# Mutating a nanobody against the RRM domain of hnRNP R

The target is an RNA recognition motif (RRM) of human heterogeneous nuclear ribonucleoprotein R, and the binder is a 121-residue nanobody.

Target sequence: NRLFVGSIPKNKTKENILEEFSKVTEGLVDVILYHQPDDKKKNRGFCFLEYEDHKSAAQARRRLMSGKVKVWGNVVTVEWADP

Starting nanobody: EVQLVESGGGVVQPGRSLRLSCAASGFTFSYYMMHWVRQAPGKGLEWIGNIFMGVFREYNPSLKSLVTISRDDSTNTLYLQMNSLRAEDTAIYYCAREKLKDPDGFEIDYWGKGTLVTVSS

In silico complex, binder last:
Amino acid sequence: NRLFVGSIPKNKTKENILEEFSKVTEGLVDVILYHQPDDKKKNRGFCFLEYEDHKSAAQARRRLMSGKVKVWGNVVTVEWADP
Amino acid sequence: EVQLVESGGGVVQPGRSLRLSCAASGFTFSYYMMHWVRQAPGKGLEWIGNIFMGVFREYNPSLKSLVTISRDDSTNTLYLQMNSLRAEDTAIYYCAREKLKDPDGFEIDYWGKGTLVTVSS
């Protein structure tokens, strides 16, 4: 029930990401956001989205992959994370 | 046992291209972020770039026009394509595995033995 999402703008926070992806998907529970080692104000350009169950994650993945949903003006890259 | 084995190094002429390989074994290759790092004679380590999930890539800005990182998860192989090689690209090139456990940390937990690239006319 976890998705990898790339193409995250480097200036976005965990809270920014949670807010925006909750608007376009359902069941989002948490965001795992990695920060740059030499500048903790910047993220590394990707995150993981944790959903409450597999069904919610699958629906979110299909929606984000559809090309109809843009986040911050861009269509993001999405893959399944951790089998 | 985790192993990373680089290959493809050697002597090349300036202006030529070279592709290095890193054969990975002993772990689930597709789960890890992988890096290329080089060390020129008498210098410190210089990060080249990384790749994760086949779709996420970052490069050292000073090298980004000269290099491309790719991976083939079906053969557990990481690649570094280098173009328009210069004498200053002479170095030992290493592949490295990043442990992505700590969102606020950065840890390379395994390094390859390196492969030497010498750019000389």

Numbering is sequential along each chain and follows no antibody scheme. The site on the target comprises strand residues F4, F48, E79 and W80, together with loops that supply aromatic groups (Y34, F46), positive charges (K10, K40, R44) and the acidic D82.

At the start, the nanobody's CDR1 touches target F46 and P83, CDR2 covers the three phenylalanines, and CDR3 meets the loop from Y34 to K40. Binder E58 and E98 form salt bridges with target K10 and R44, respectively.

Each step is compared with the parent, the best design up to that point. All structures and outcomes here are computed predictions about the interface, not measurements.

## Step 1: Y31H/D102N

For the binder carrying Y31H/D102N, predicted association with the target is on par with the parent. In CDR1, Y31 rests against target P83, whereas H31 packs against D82 and hydrogen bonds to it, perhaps an even trade. CDR3 residue 102 only grazes target Y34 in either form. Neither mutation is kept.

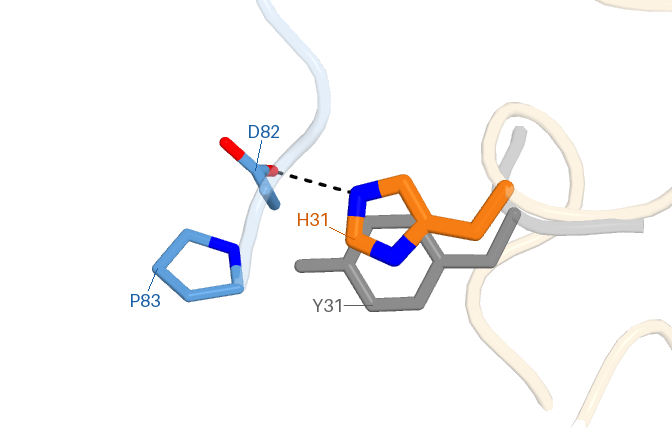
Y31H, with the old side chain in gray, the new one in orange, and target D82 and P83 in blue. Here and below, any dashes link polar atoms that lie close in one sampled model; the description keeps to bonds found in a majority of the models.

## Step 2: F56L/P103L

For F56L/P103L, predicted binding is lower. In the parent, F56 of CDR2 lies against target R44, G45 and F46, while P103 of CDR3 touches Y34 and shares a backbone hydrogen bond with H35. The variant cannot be placed reliably. Losing either the flat ring or proline's backbone restraint could be responsible, and the parent stays.

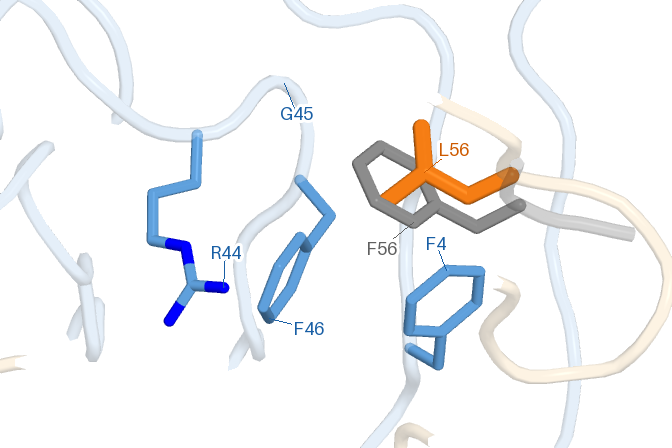
F56L beside target F4, R44, G45 and F46.

## Step 3: M53Y/D104Y

M53Y/D104Y probably improves binding, according to the model. In CDR2, M53 contacts target F4 and E79, whereas Y53 reaches F4, F48 and A81, a nonpolar patch that should suit an aromatic ring. In CDR3, the backbone hydrogen bond from D104 to target K40 gives way to Y104 packing against H35 and K40.

Elsewhere, the backbone of binder G54 gains a hydrogen bond to target E79, while target Y34 loses its hydrogen bond with binder L100 and its packing with P103. Neither mutation can take the credit alone, and both enter the new parent.

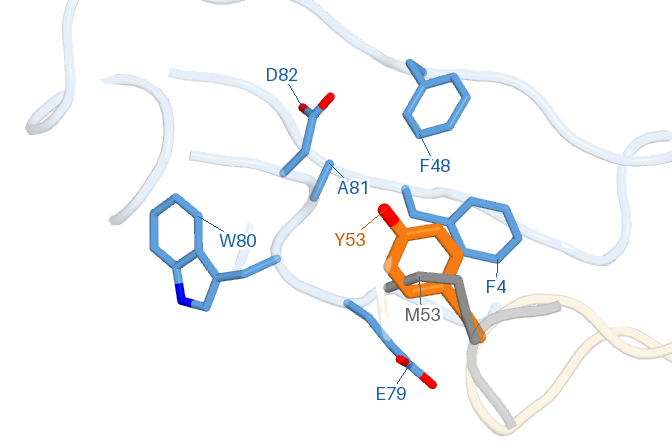
M53Y among target F4, F48 and E79 through D82.

## Step 4: E98W

Applied to the parent, E98W is predicted to disfavor binding strongly. E98 in CDR3 pairs with the positive charge of target R44. Tryptophan removes that salt bridge and adds considerable bulk, either of which may explain why no dependable pose emerges. E98 is retained.

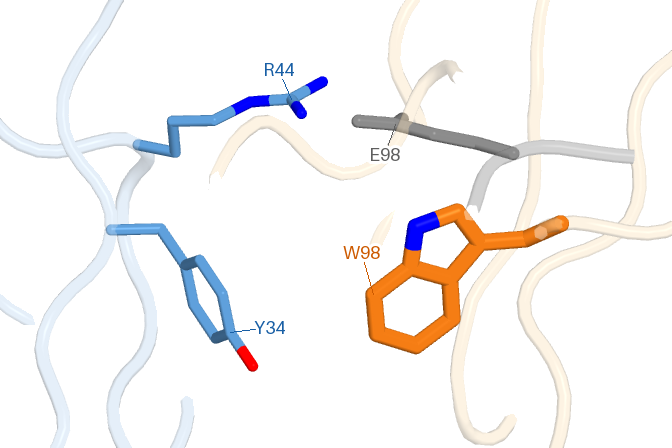
E98W near target Y34 and R44.

## Step 5: L100W

With L100W, the modelled binder appears to hold the target less tightly. L100 in CDR3 contacts target Y34 and F46; tryptophan keeps Y34 but exchanges F46 for F48. The larger ring may fit this space less well than leucine despite the aromatic surroundings. L100 stays.

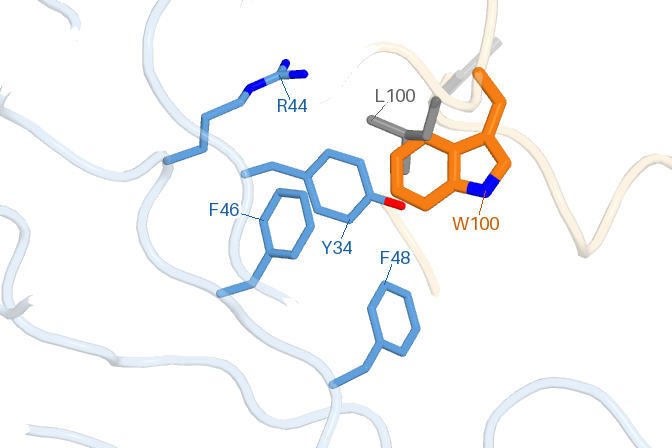
L100W with target Y34, R44, F46 and F48.

## Step 6: F52Y

For the binder carrying F52Y, computed association matches that of the parent. Either ring at this CDR2 position meets target F4, F46 and F48, and the added hydroxyl finds no hydrogen bond partner on the target. The parent keeps F52.

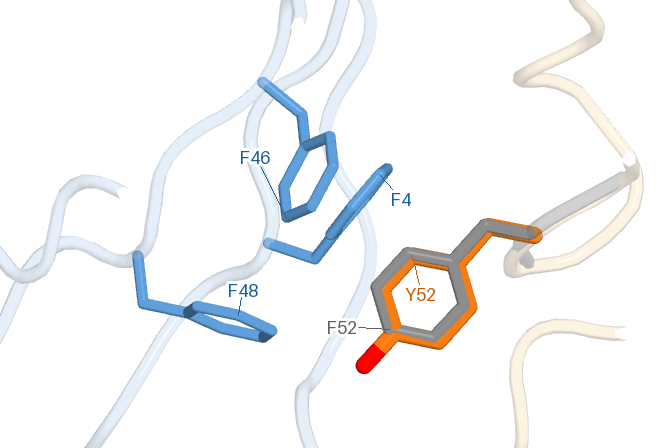
F52Y against target F4, F46 and F48.

## Step 7: Y104F

For Y104F, predicted binding is steady. Phenylalanine lies against target H35 and K40 just as tyrosine does, suggesting that the hydroxyl contributes little. The mutation is not carried forward.

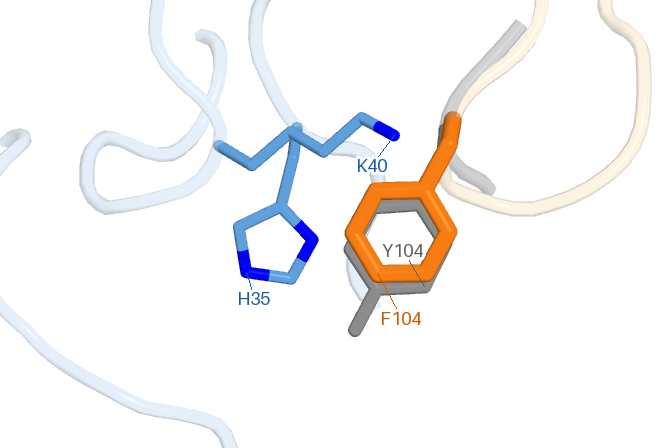
Y104F beside target H35 and K40.

## Step 8: V55S

V55S is expected to improve binding. In CDR2, V55 presses a nonpolar side chain against polar target residues T77 and E79. Serine still touches T77, hydrogen bonds to both, and also bonds to E79 through its backbone. Binder D102 additionally settles against target Y34.

A small hydroxyl group seems to match this polar edge of the site better than valine's methyl groups. S55 joins the parent.

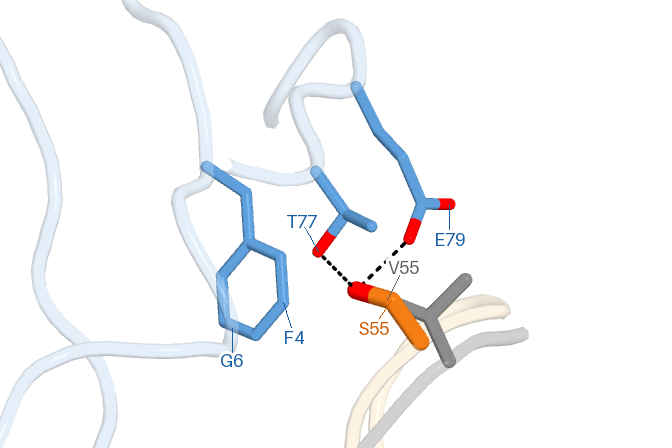
V55S with target F4, G6, T77 and E79.

## Step 9: Y104S

Applied to the parent, Y104S is binding-neutral in the prediction. Serine maintains contact with target H35 and K40, and binder M33 gains contact with R44. Position 104 thus seems not to require a ring, although Y104 remains in the parent.

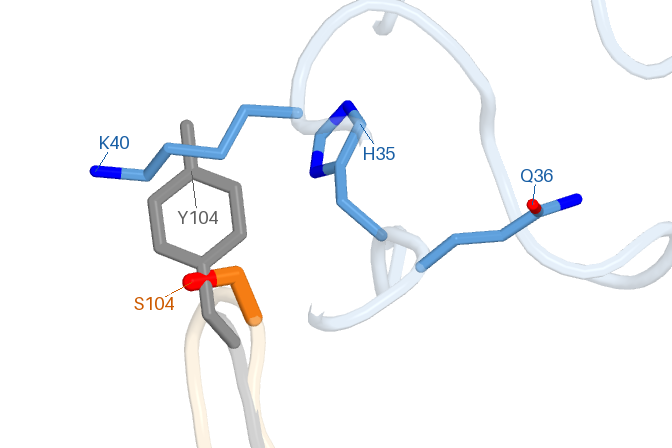
Y104S near target H35, Q36 and K40.

## Step 10: G54H/D102N

With G54H/D102N, the binder is predicted to hold the target more tightly. G54 in CDR2 offers target E79 only a backbone hydrogen bond. Histidine preserves it and adds packing and a side-chain hydrogen bond to the same glutamate. N102 merely brushes target Y34, where D102 packed, and binder M33 picks up R44.

The fuller engagement of E79 is a plausible cause, though this step does not isolate it. Both mutations are adopted.

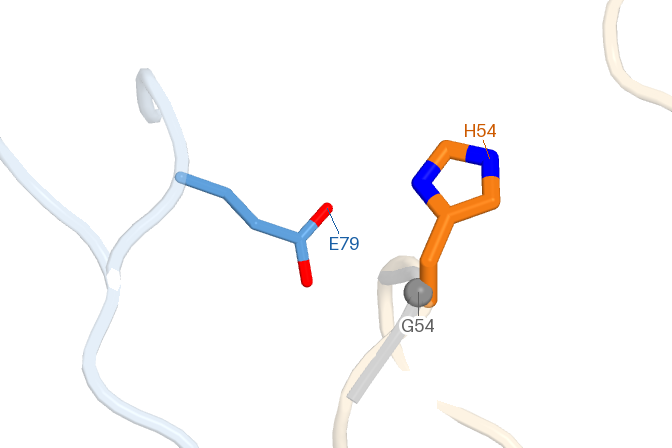
G54H beside target E79.

## Step 11: F52L/L100E

For the binder carrying F52L/L100E, predicted association is strongly disfavored relative to the parent. L52 reaches target F4 and F46 but loses F48. E100 makes no lasting contact, giving up leucine's packing with Y34 and F46 and its backbone hydrogen bond to Y34.

Binder F56 also loses target G6, and new packing by S55 on T77 and P103 on Y34 does not compensate. Both mutations plausibly weaken the cover over the target's aromatic surface, and both are discarded.

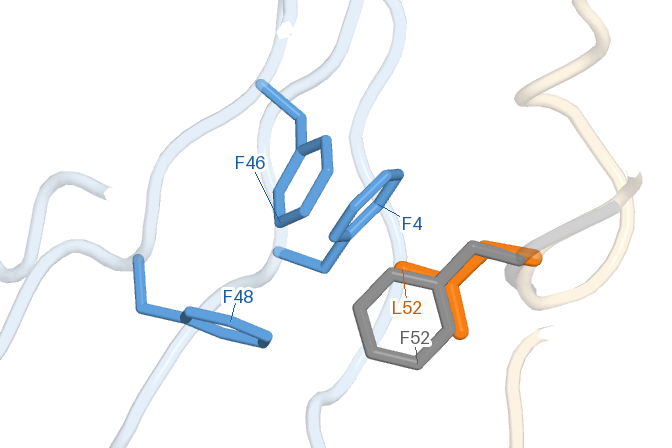
F52L against target F4, F46 and F48.

## Step 12: Y53P/F56D

For Y53P/F56D, computed binding is much lower. In the parent, Y53 contacts target F4, F48, E79 and A81 and hydrogen bonds to the D82 backbone, while F56 spans F4, G6, R44, G45 and F46.

The variant has no reliable pose. Besides the loss of two rings, proline may distort CDR2, and aspartate would put a charge against target phenylalanines. The parent stands.

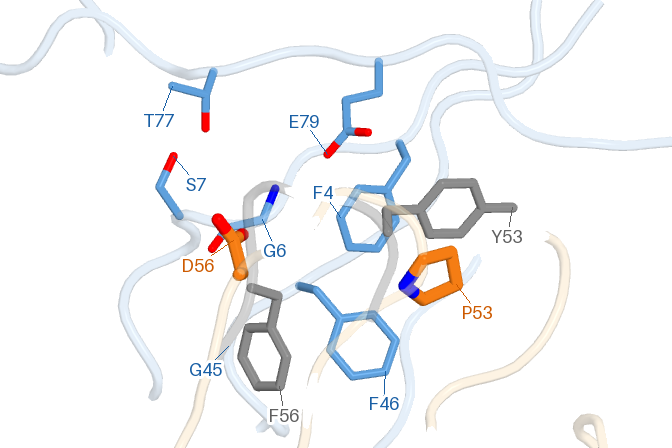
Y53P/F56D laid onto the parent's pose, with target F4, G6, S7, G45, F46, T77 and E79.

## Step 13: Y53F/H54A

Y53F/H54A probably impairs binding, as modelled. F53 keeps tyrosine's packing but lacks its hydrogen bond to the target D82 backbone. A54 retains only the backbone bond to E79. Binder M33 and F56 both lose target R44, and F56 loses G6, although S55 and P103 gain packing on T77 and Y34.

Either missing hydrogen bond could contribute to the decline. Neither mutation is kept.

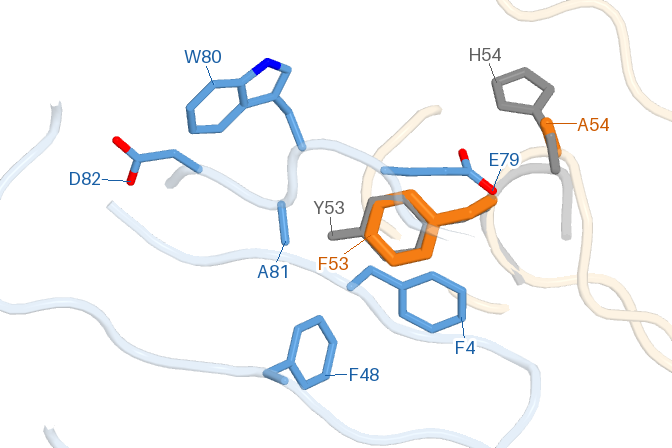
Y53F/H54A among target F4, F48 and E79 through D82.

## Step 14: Y53L/S55G

Applied to the parent, Y53L/S55G is expected to disfavor binding sharply. Leucine replaces the ring lying on target F4, F48, E79 and A81, while glycine removes a hydroxyl bonded to E79 and may loosen CDR2. The variant's placement is too uncertain to reveal new contacts, and the parent is unchanged.

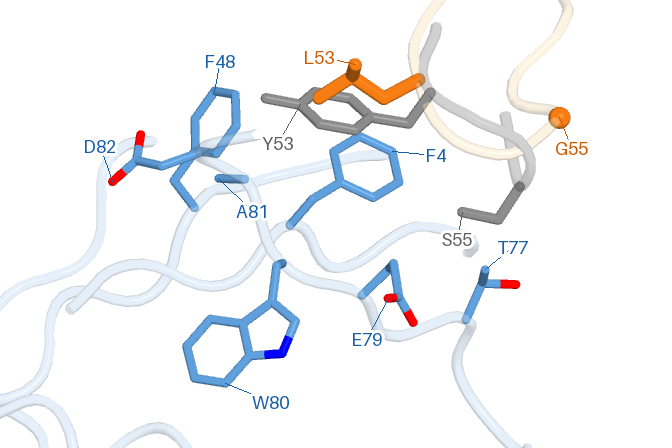
Y53L/S55G with target F4, F48, T77 and E79 through D82.

## Step 15: Y31M/Y53V

With Y31M/Y53V, the modelled binder appears to bind far less tightly. Residue 31 shifts from target D82 to P83. V53 keeps F4 and E79 but loses F48, A81 and the bond to D82, presumably because it is short and lacks a hydroxyl.

Other contacts go too: binder M33 leaves target R44, F52 leaves F46, and H54 loses its side-chain bond to E79. The pair is dropped.

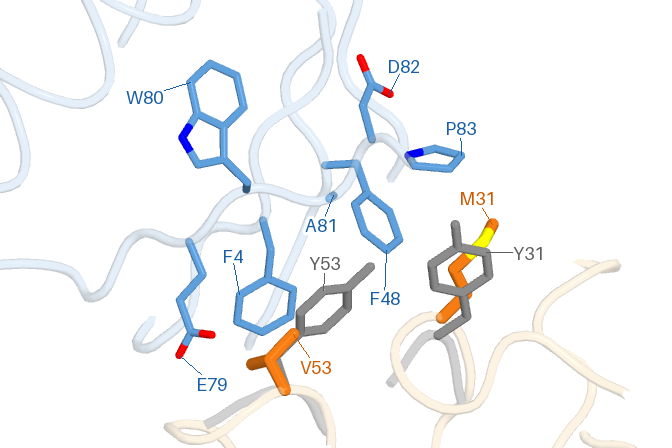
Y31M/Y53V near target F4, F48 and E79 through P83.

## Step 16: G105A/F106I

For the binder carrying G105A/F106I, predicted association is favored over the parent. In CDR3, F106 contacts target P37, whereas I106 reaches both P37 and R44. Residue 105 only skims those two, before and after. Binder S55 and P103 regain packing on target T77 and Y34.

Branched isoleucine may fit better, or alanine may steady the loop. Both pass into the parent.

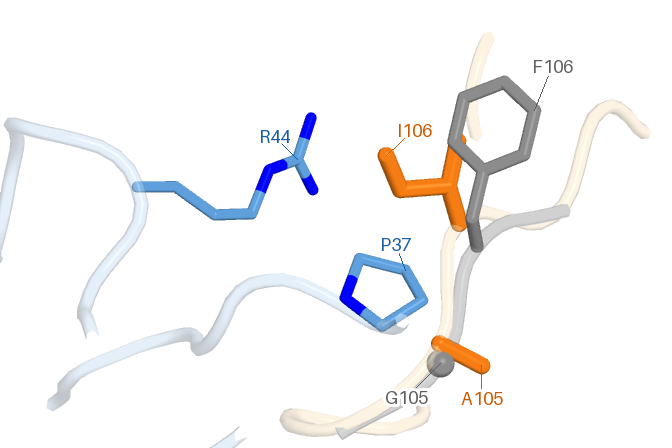
G105A/F106I beside target P37 and R44.

## Step 17: H54N/Y104H

For H54N/Y104H, predicted binding is far lower. N54 holds target E79 through its backbone alone, and H104 keeps H35 but loses K40. Binder M33, Y53 and F56 lose target R44, A81 and G6, respectively.

The earlier tolerance at 104 points toward H54N as the cause, but histidine at 104 is not tested alone. The parent is retained.

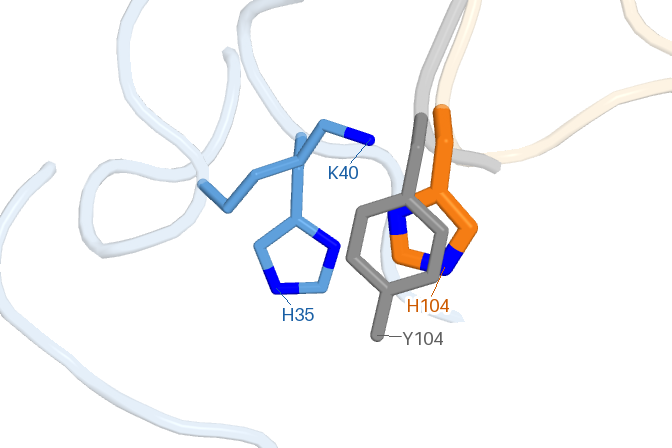
Y104H beside target H35 and K40.

## Step 18: Y31S

Y31S probably makes no difference to predicted binding. Y31 rests on target D82 and P83, while serine scarcely reaches D82, so that packing seems dispensable. Y31 stays.

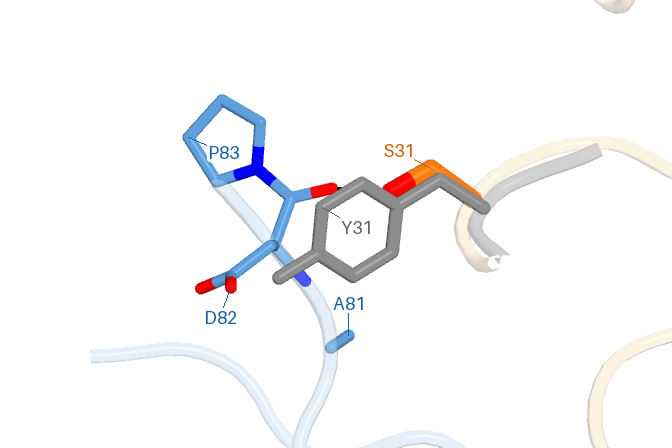
Y31S near target A81, D82 and P83.

## The design carrying M53Y/G54H/V55S/D102N/D104Y/G105A/F106I

The parent established in step 16 is the best design overall. Its predicted binding is far better than that of the start, and its interface is modelled with confidence.

Final nanobody: EVQLVESGGGVVQPGRSLRLSCAASGFTFSYYMMHWVRQAPGKGLEWIGNIFYHSFREYNPSLKSLVTISRDDSTNTLYLQMNSLRAEDTAIYYCAREKLKNPYAIEIDYWGKGTLVTVSS

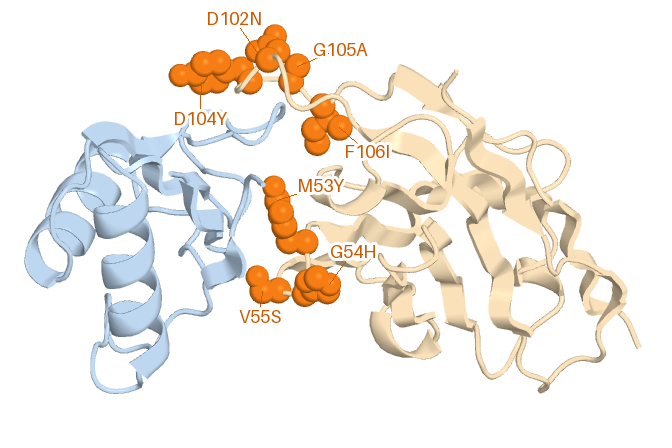
The final complex, with the target in pale blue, the binder in pale orange, and side chains that differ from the start as orange spheres.

## What this target wants from a binder

The predictions favor aromatic side chains at binder positions 52, 53 and 56, covering target F4, F46 and F48. Phenylalanine and tyrosine serve equally at 52, while the best design has tyrosine at 53 and phenylalanine at 56. Beside these rings, hydrogen bond donors suit target E79, with histidine at 54 and serine at 55.

Around this center, the favored design pairs binder E58 and E98 with target K10 and R44, although E58 is never varied. Medium-sized nonpolar residues follow the target's loops: L100 on Y34 and F46, P103 on Y34, and I106, alongside A105, on P37 and R44. Binder positions 31 and 104 are more permissive, each accepting serine.

The predictions argue against tryptophan at 98 or 100. They also disfavor every variant that removes a ring at 52, 53 or 56, replaces H54, or puts a charge at 100, though these changes all come in pairs and their individual costs remain uncertain.